# Reading an antibody interface with a DUF3227 protein

The surface this antibody Fv covers combines the target's C-terminal helix with a loop and helix near its N-terminus, mixing hydrophobic and charged side chains. The target is a DUF3227 domain-containing protein from a Thermoproteota archaeon. All structures and binding effects here are predicted by computation, not measured in a laboratory.

Target sequence: MREDIMQDPVARKFNANFFEDMLANAVVETLEEILGSVATGAIIRMIAELNQSSRESALRDPKALHLGLLGLFGKEGKIIERRILQKLRNNVEAQIDVDGDFLEEIEKIGISYFML

Starting Fv: VH: QVQLVESGGGVVRPGRSLRLSCAASGFTFSDYLMNWVRQAPGKGLEWVAYILNLWNIRYYRDSVKGRFTISRDDSKNTLYLQMNSLRTEDTAVYYCARLSRLRTTSGKTGVGIDVWGLGTTVTVSS VL: DIVMTQSPLSLSVTPGEPASISCRSSQSLLRSNGNTYLDWYLQKPGHSPQLLIYLVSSRASGVPDRFSGSGSGTEYTLKISRVEAEDVGVYYCMQMGLKSITFGQGTKLEIK

Predicted structure:
């Protein structure tokens, strides 16, 4: 079989934005459930300011989210991260440990998708 | 035509730094996991690092962690390897390598390094 | 880290005769999705490596059918049914894990 013929349309149209959007949605939904809409907006603005980026960019950056959540909430930021991982686990086939390290578990999603 | 072209190799003393570049053409660079693989003179292949096309995910062989940094600039179709604190055992030809998803006739998806550059030579000596 | 061990490290083959190269992993390469990400590469003298086999037994584009791969668990084999002069070079097995890629030490194939 020829490799260029066997690359399926999903692989050729792979769009990292799909997974970045999934992360952003999980973050927003989690914060809204815990804090409500007004506080969520303020928290996202603060994370973006800490990351020196736009709100949209910060929500799509796992490292920015991790540092921002720990910086703003300390140890309680891990509770928020756990809930984010729960939402992500429901939407992916990767084997996510919601009690695991946030950045390591996010990495599993990216690697597992590439290998699908 | 799919192509990877490495540059930035040279001769340096131990403890110095080098930055390797890999220019990609003929394919959508941002869709692929990219690697550096090295080969010391007369020796076998040794994986150095890879970088995924999502969330800046990077992994390194243990012997280079903390000294080497893999990076990519998708707007320039370019892969990089920043090599700090170089040692004599880092002497090798360094290959830029594209990892692709490959589908079998039965519909399974595998992976393979299907595109390799010609390599750039790094020599670390006193 | 998964260690990949090839044997033999060198072999000399009369043209037209078969060759067999073994690759053993320190742990099973079977992934939870049922796939085994085990590849074979050939590096001809003076050239960059080239992909021969992926997913244990699938031939890459342009690879002659005299090359075949097999195996499971921790034991894998590359076979060449009739060695030709153009097959000279060093053969490597490779596994891809979630956090690392590991090559075997290589097997040098020469013509007698």

Antibody residues are marked VH or VL, unmarked residues belong to the target, and numbering is sequential along each chain. Each round makes replacements in the reference, the best design so far, and is compared with it.

## Round 1: VH W55I and VH T109W

Q: What happens when VH W55I removes a tryptophan from CDR-H2 and VH T109W adds one to CDR-H3?

A: The variant ranks far worse and is dropped. In the reference, VH Trp55 lies against a broad patch including Phe19, Leu23, Pro62 and Ile106, while VH Thr109 touches Leu116. The variant cannot be placed reliably. Isoleucine may be too small or the new tryptophan too bulky.

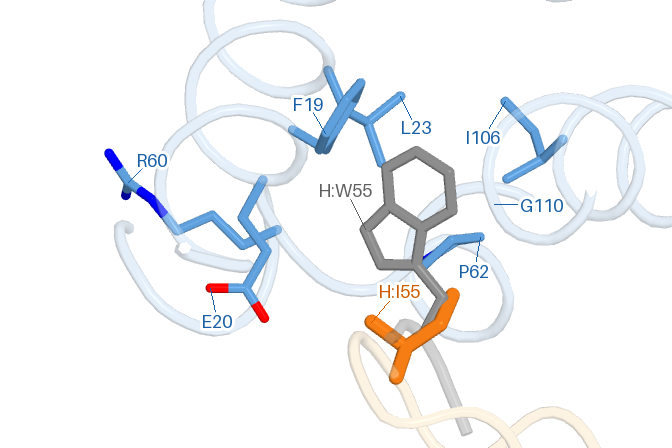
VH W55I overlaid on the reference pose near Phe19, Leu23, Pro62 and Ile106, with the old side chain gray, the new one orange and target residues blue. These views use one predicted model apiece and draw its polar contacts as dashes; some don't hold up in repeat predictions, and the text doesn't count them.

## Round 2: VH L99V and VH R101M

Q: How do VH L99V and VH R101M, both in CDR-H3, fare?

A: The calculation strongly disfavors them, so the reference stays. Both original side chains rest on Phe114, and VH Arg101 also touches Ala11 and hydrogen-bonds to the Leu116 backbone. No dependable pose emerges, but valine's shorter reach and methionine's lack of a side-chain donor are plausible costs.

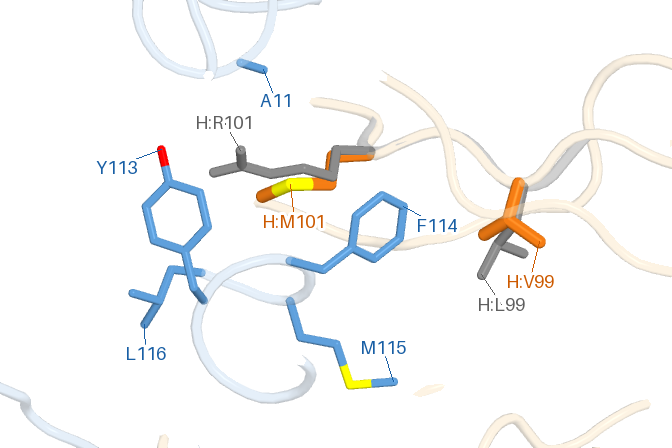
VH L99V and VH R101M overlaid on the reference pose near Ala11, Phe114 and Leu116.

## Round 3: VH Y59R and VL Y37L

Q: What follows from exchanging two tyrosines, through VH Y59R in CDR-H2 and VL Y37L in CDR-L1?

A: The modelled interface improves greatly, and this becomes the reference. VH Arg59 forms a salt bridge with Glu107 where tyrosine made a hydrogen bond, and still touches Ile111. VL Leu37 stays against Met115 without tyrosine's bond to its backbone. The pose also shifts, pairing VH Asp31 with Lys13 and bringing VH Leu54 onto Phe14 and Gly110. Charge pairing and the new seating may both contribute, but neither replacement can be credited alone.

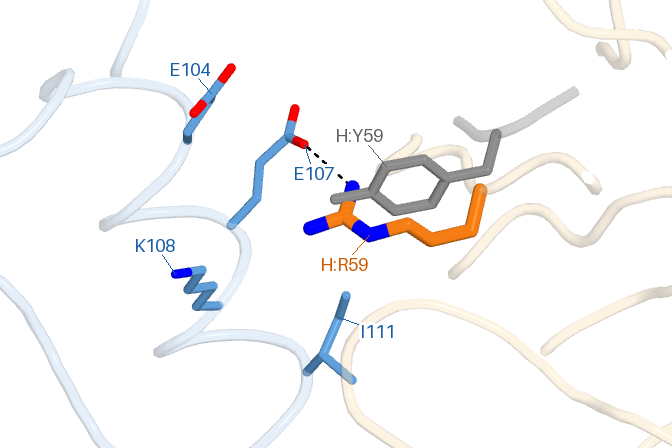
VH Y59R with Glu104, Glu107, Lys108 and Ile111.

## Round 4: VH L52W

Q: What does a larger side chain, VH L52W, do in CDR-H2?

A: It is predicted to be harmful, and leucine stays. Tryptophan keeps Phe114 but trades Ile111 for Phe14 and Gly110, while VH Leu54 loses Phe14, Ala16 and Gly110. The ring seems to displace a neighbor, a cost that a new salt bridge from VH Arg59 to Glu104 does not repay.

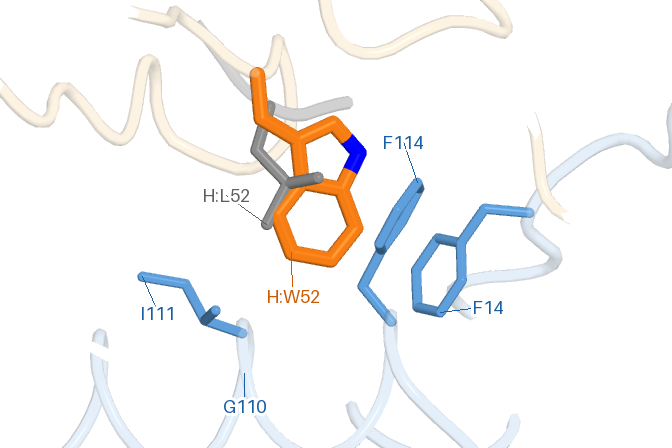
VH L52W with Phe14, Gly110, Ile111 and Phe114.

## Round 5: VH R103E

Q: How does the charge reversal VH R103E in CDR-H3 rank?

A: It ranks better and is carried forward. VH Arg103, paired with Asp8 at the start, sits beside the positive Arg12 in the reference. Glutamate makes a salt bridge there, and its backbone hydrogen-bonds to that of Val10. Turning repulsion into attraction probably outweighs losing the bridge between VH Asp31 and Lys13.

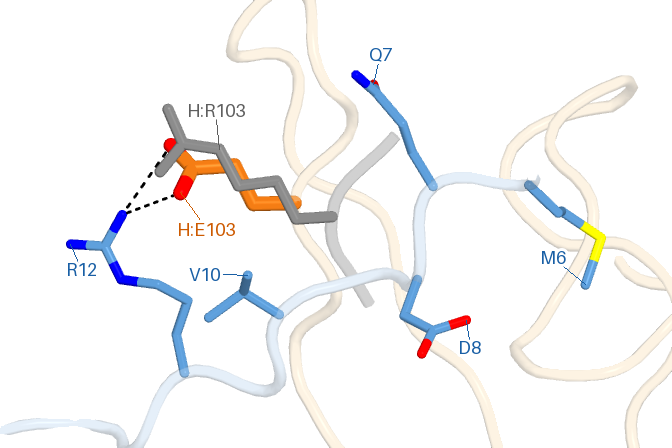
VH R103E with Asp8, Val10 and Arg12.

## Round 6: VH N53Q and VH T109L

Q: What comes of combining VH N53Q in CDR-H2 with VH T109L in CDR-H3?

A: The pair is favored by the calculation and joins the reference. VH Gln53 leans on Phe14, whose backbone the asparagine had hydrogen-bonded. VH Leu109 keeps Leu116 and also reaches Arg12. Added packing from either may offset the losses, which include VH Asp31 contacts and the bond from VH Arg101 to Leu116.

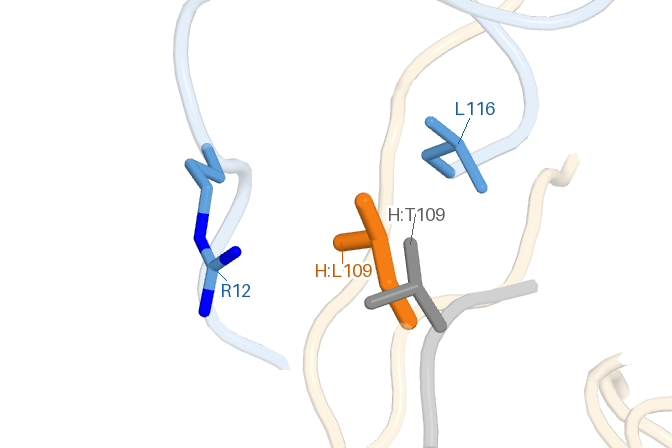
VH T109L with Arg12 and Leu116.

## Round 7: VL R59S

Q: Does removing a charge from CDR-L2 with VL R59S matter?

A: The ranking is about the same, so the reference stands. Arginine only grazes Pro9, and serine only grazes Met6, suggesting a peripheral position. Nearby, VL Ser61 exchanges contact with Pro9 for a hydrogen bond to Asp8.

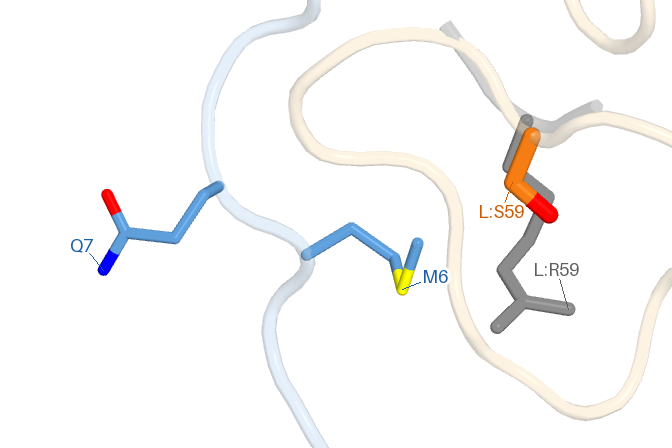
VL R59S with Met6 and Gln7.

## Round 8: VH L99Q

Q: What if VH L99Q puts a polar amide into CDR-H3?

A: The modelled interface deteriorates sharply, and leucine is retained. Leucine presses against Phe114, whereas glutamine merely brushes Met115. The pose moves, and VH Leu33 also loses Phe114. This lone replacement suggests that the aromatic ring needs a hydrophobic partner here.

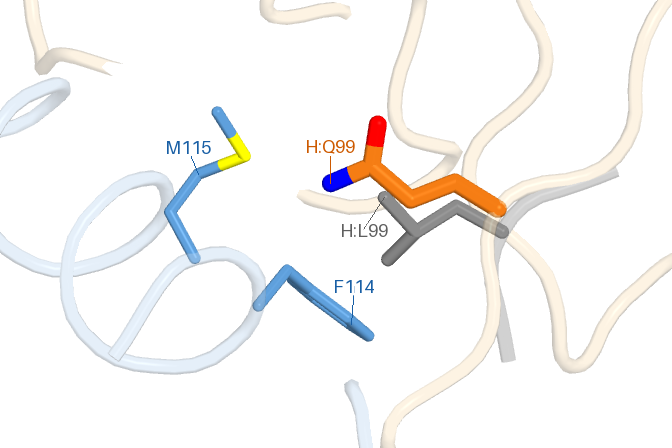
VH L99Q with Phe114 and Met115.

## Round 9: VH R59Y and VL L37Y

Q: What happens when VH R59Y and VL L37Y restore both starting tyrosines?

A: The reversal is predicted to be harmless, with no clear gain, and is not adopted. VH Tyr59 gives up the Glu107 salt bridge and only skims the helix, while VL Tyr37 regains its bond to the Met115 backbone. New packing, such as VH Tyr50 on Ile111, may compensate. The benefit in round 3 apparently depends on the surrounding sequence.

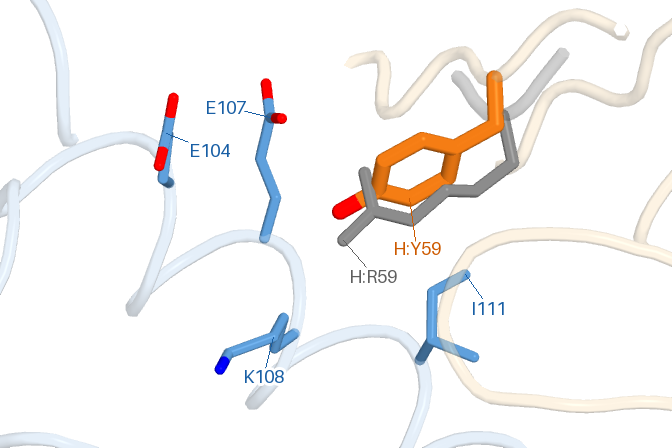
VH R59Y with Glu104, Glu107, Lys108 and Ile111.

## Round 10: VH S100H and VL G97Y

Q: How do rings fare in CDR-H3 and CDR-L3, with VH S100H and VL G97Y?

A: They rank far worse and are discarded. VH Ser100 lightly touches Ala11, as VL Gly97 does Met115, but neither ring finds a lasting target contact. The pose shifts, and VH Arg101 loses its backbone bond with Arg12. One or both rings may crowd the loops.

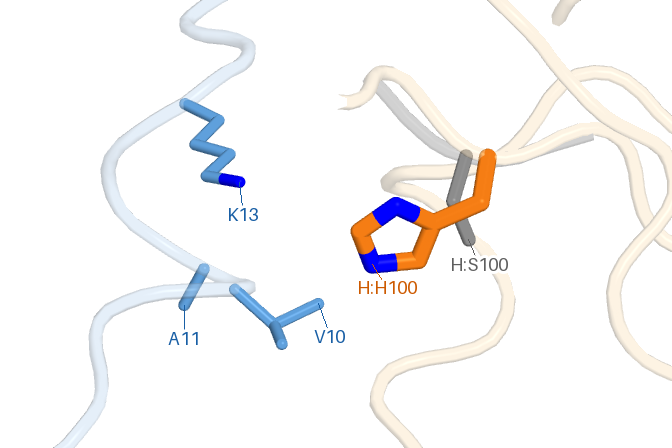
VH S100H with Val10, Ala11 and Lys13.

## Round 11: VH Y50W

Q: What does enlarging a CDR-H2 aromatic with VH Y50W change?

A: The calculation has no clear preference, and tyrosine remains. Tryptophan settles against Ile111, which tyrosine scarcely reaches. Contacts also appear elsewhere, so the contacts alone do not explain the tie.

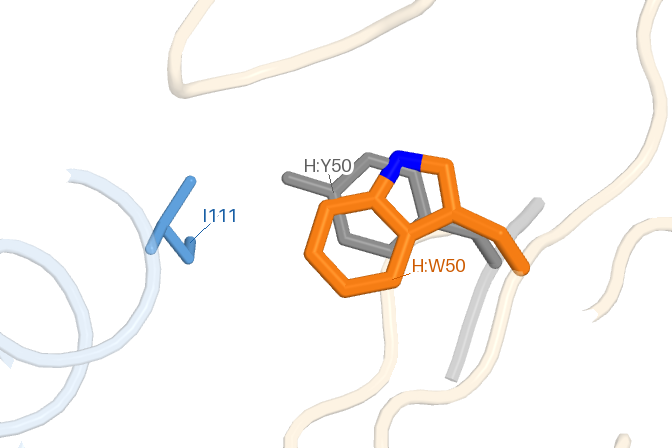
VH Y50W with Ile111.

## Round 12: VH L109T and VL L37Y

Q: Where does the design rank when VH L109T and VL L37Y bring back starting residues?

A: About level with the reference, which is kept. VH Thr109 still touches Leu116 and hydrogen-bonds to Arg12 instead of packing against it. VL Tyr37 again bonds to the Met115 backbone. Polar contacts may be standing in for nonpolar ones.

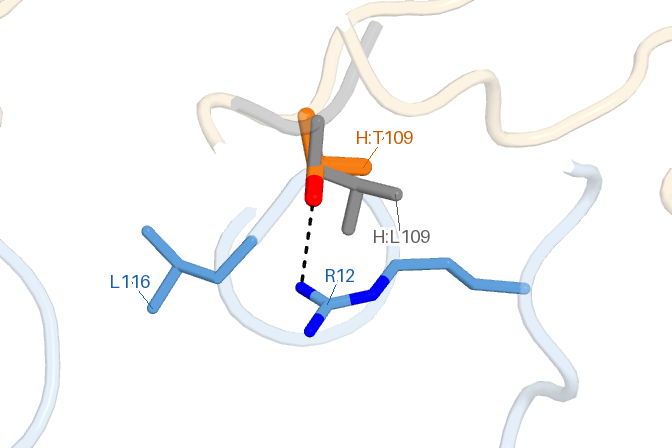
VH L109T with Arg12 and Leu116.

## Round 13: VL S32K

Q: What does adding a positive charge to CDR-L1 with VL S32K do?

A: It is predicted to be roughly neutral and is left out. Both residues hydrogen-bond to Glu93 through their backbone, which needs no particular side chain. Lysine also lies against Glu93 but forms no salt bridge, which may be why little changes.

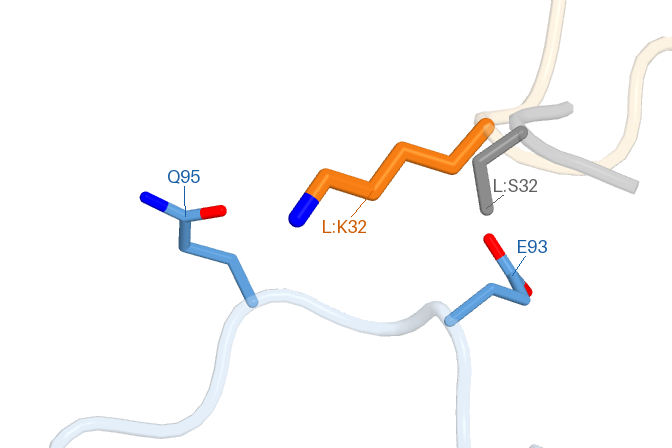
VL S32K with Glu93 and Gln95.

## Round 14: VH E103R and VL R31Q

Q: How do VH E103R in CDR-H3 and VL R31Q in CDR-L1 fare together?

A: They are heavily disfavored, and the reference holds. VH Arg103 keeps the backbone bond with Val10 but again faces the like charge of Arg12. VL Arg31 salt-bridges Glu93 and bonds to the Met115 backbone, whereas glutamine hardly reaches Met115. Both lost charge pairs probably matter, although only VH position 103 has been tested alone.

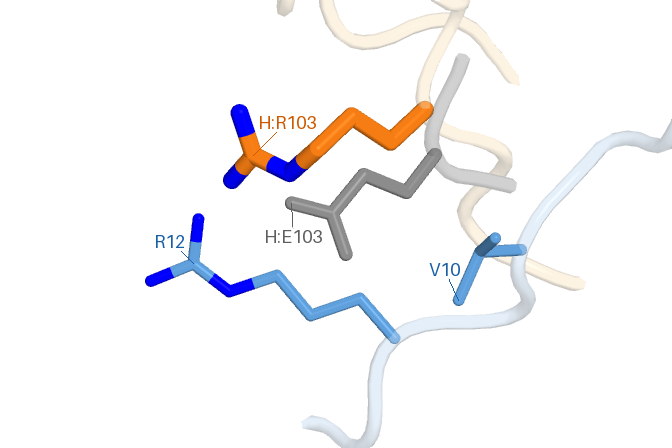
VH E103R with Val10 and Arg12.

## Round 15: VH L33V and VH L102I

Q: What results from two hydrophobic exchanges, VH L33V in CDR-H1 and VH L102I in CDR-H3?

A: The variant ranks worse, so both leucines stay. VH Val33 meets Met115 instead of Phe114, and VH Ile102 keeps Pro9 but loses Ala11. VH Leu99 also leaves Phe114. Side chains that branch closer to the backbone may fit less well at one or both sites.

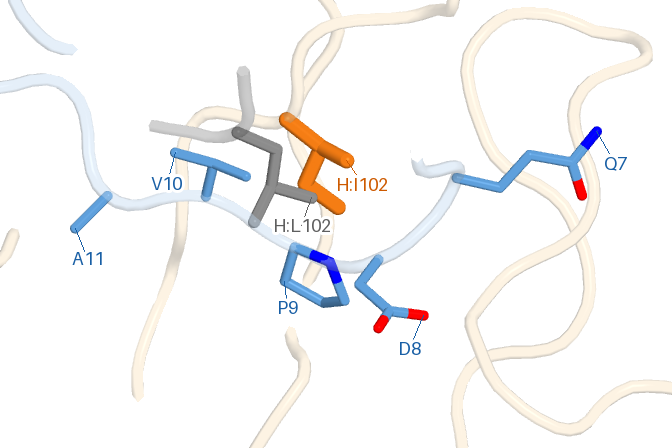
VH L102I with Pro9, Val10 and Ala11.

## What this target wants from a binder

The best design is the reference set in round 6, carrying VH N53Q, VH Y59R, VH R103E, VH T109L and VL Y37L. It ranks far better than the start, and its interface is predicted with confidence.

Final Fv: VH: QVQLVESGGGVVRPGRSLRLSCAASGFTFSDYLMNWVRQAPGKGLEWVAYILQLWNIRRYRDSVKGRFTISRDDSKNTLYLQMNSLRTEDTAVYYCARLSRLETTSGKLGVGIDVWGLGTTVTVSS VL: DIVMTQSPLSLSVTPGEPASISCRSSQSLLRSNGNTLLDWYLQKPGHSPQLLIYLVSSRASGVPDRFSGSGSGTEYTLKISRVEAEDVGVYYCMQMGLKSITFGQGTKLEIK

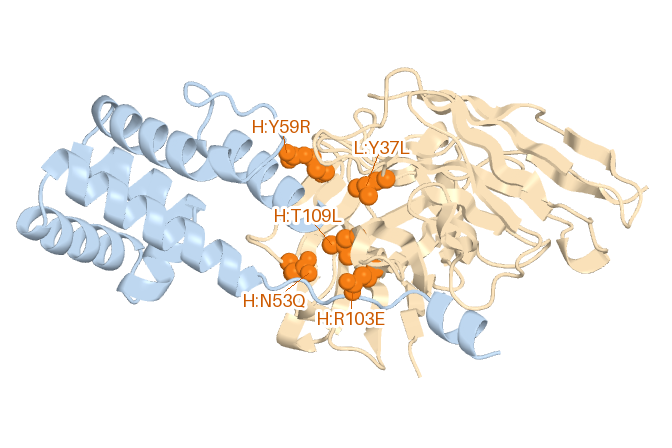
The final complex, with the target pale blue, the binder pale orange and side chains that differ from the start as orange spheres.

The predictions favor a closely fitted hydrophobic center. VH Leu33, VH Leu52 and VH Leu99 surround Phe114, VH Leu54 covers Phe14 and Phe19, and the large VH Trp55 spans Leu23, Pro62 and Ile106. VL Leu37, VL Met96 and VL Leu98 meet Met115.

Around that center they favor complementary charges, most clearly VH Glu103 facing Arg12 and probably VL Arg31 facing Glu93. VH Arg59 pairs with Glu107, though its advantage seems to depend on context. VH position 50 and VL positions 32 and 59 tolerate the alternatives tried.

The predictions argue against a polar amide at VH 99, tryptophan at VH 52 and a positive charge at VH 103. Paired replacements also suggest, less certainly, avoiding smaller side chains in the hydrophobic center and rings at VH 100 and VL 97.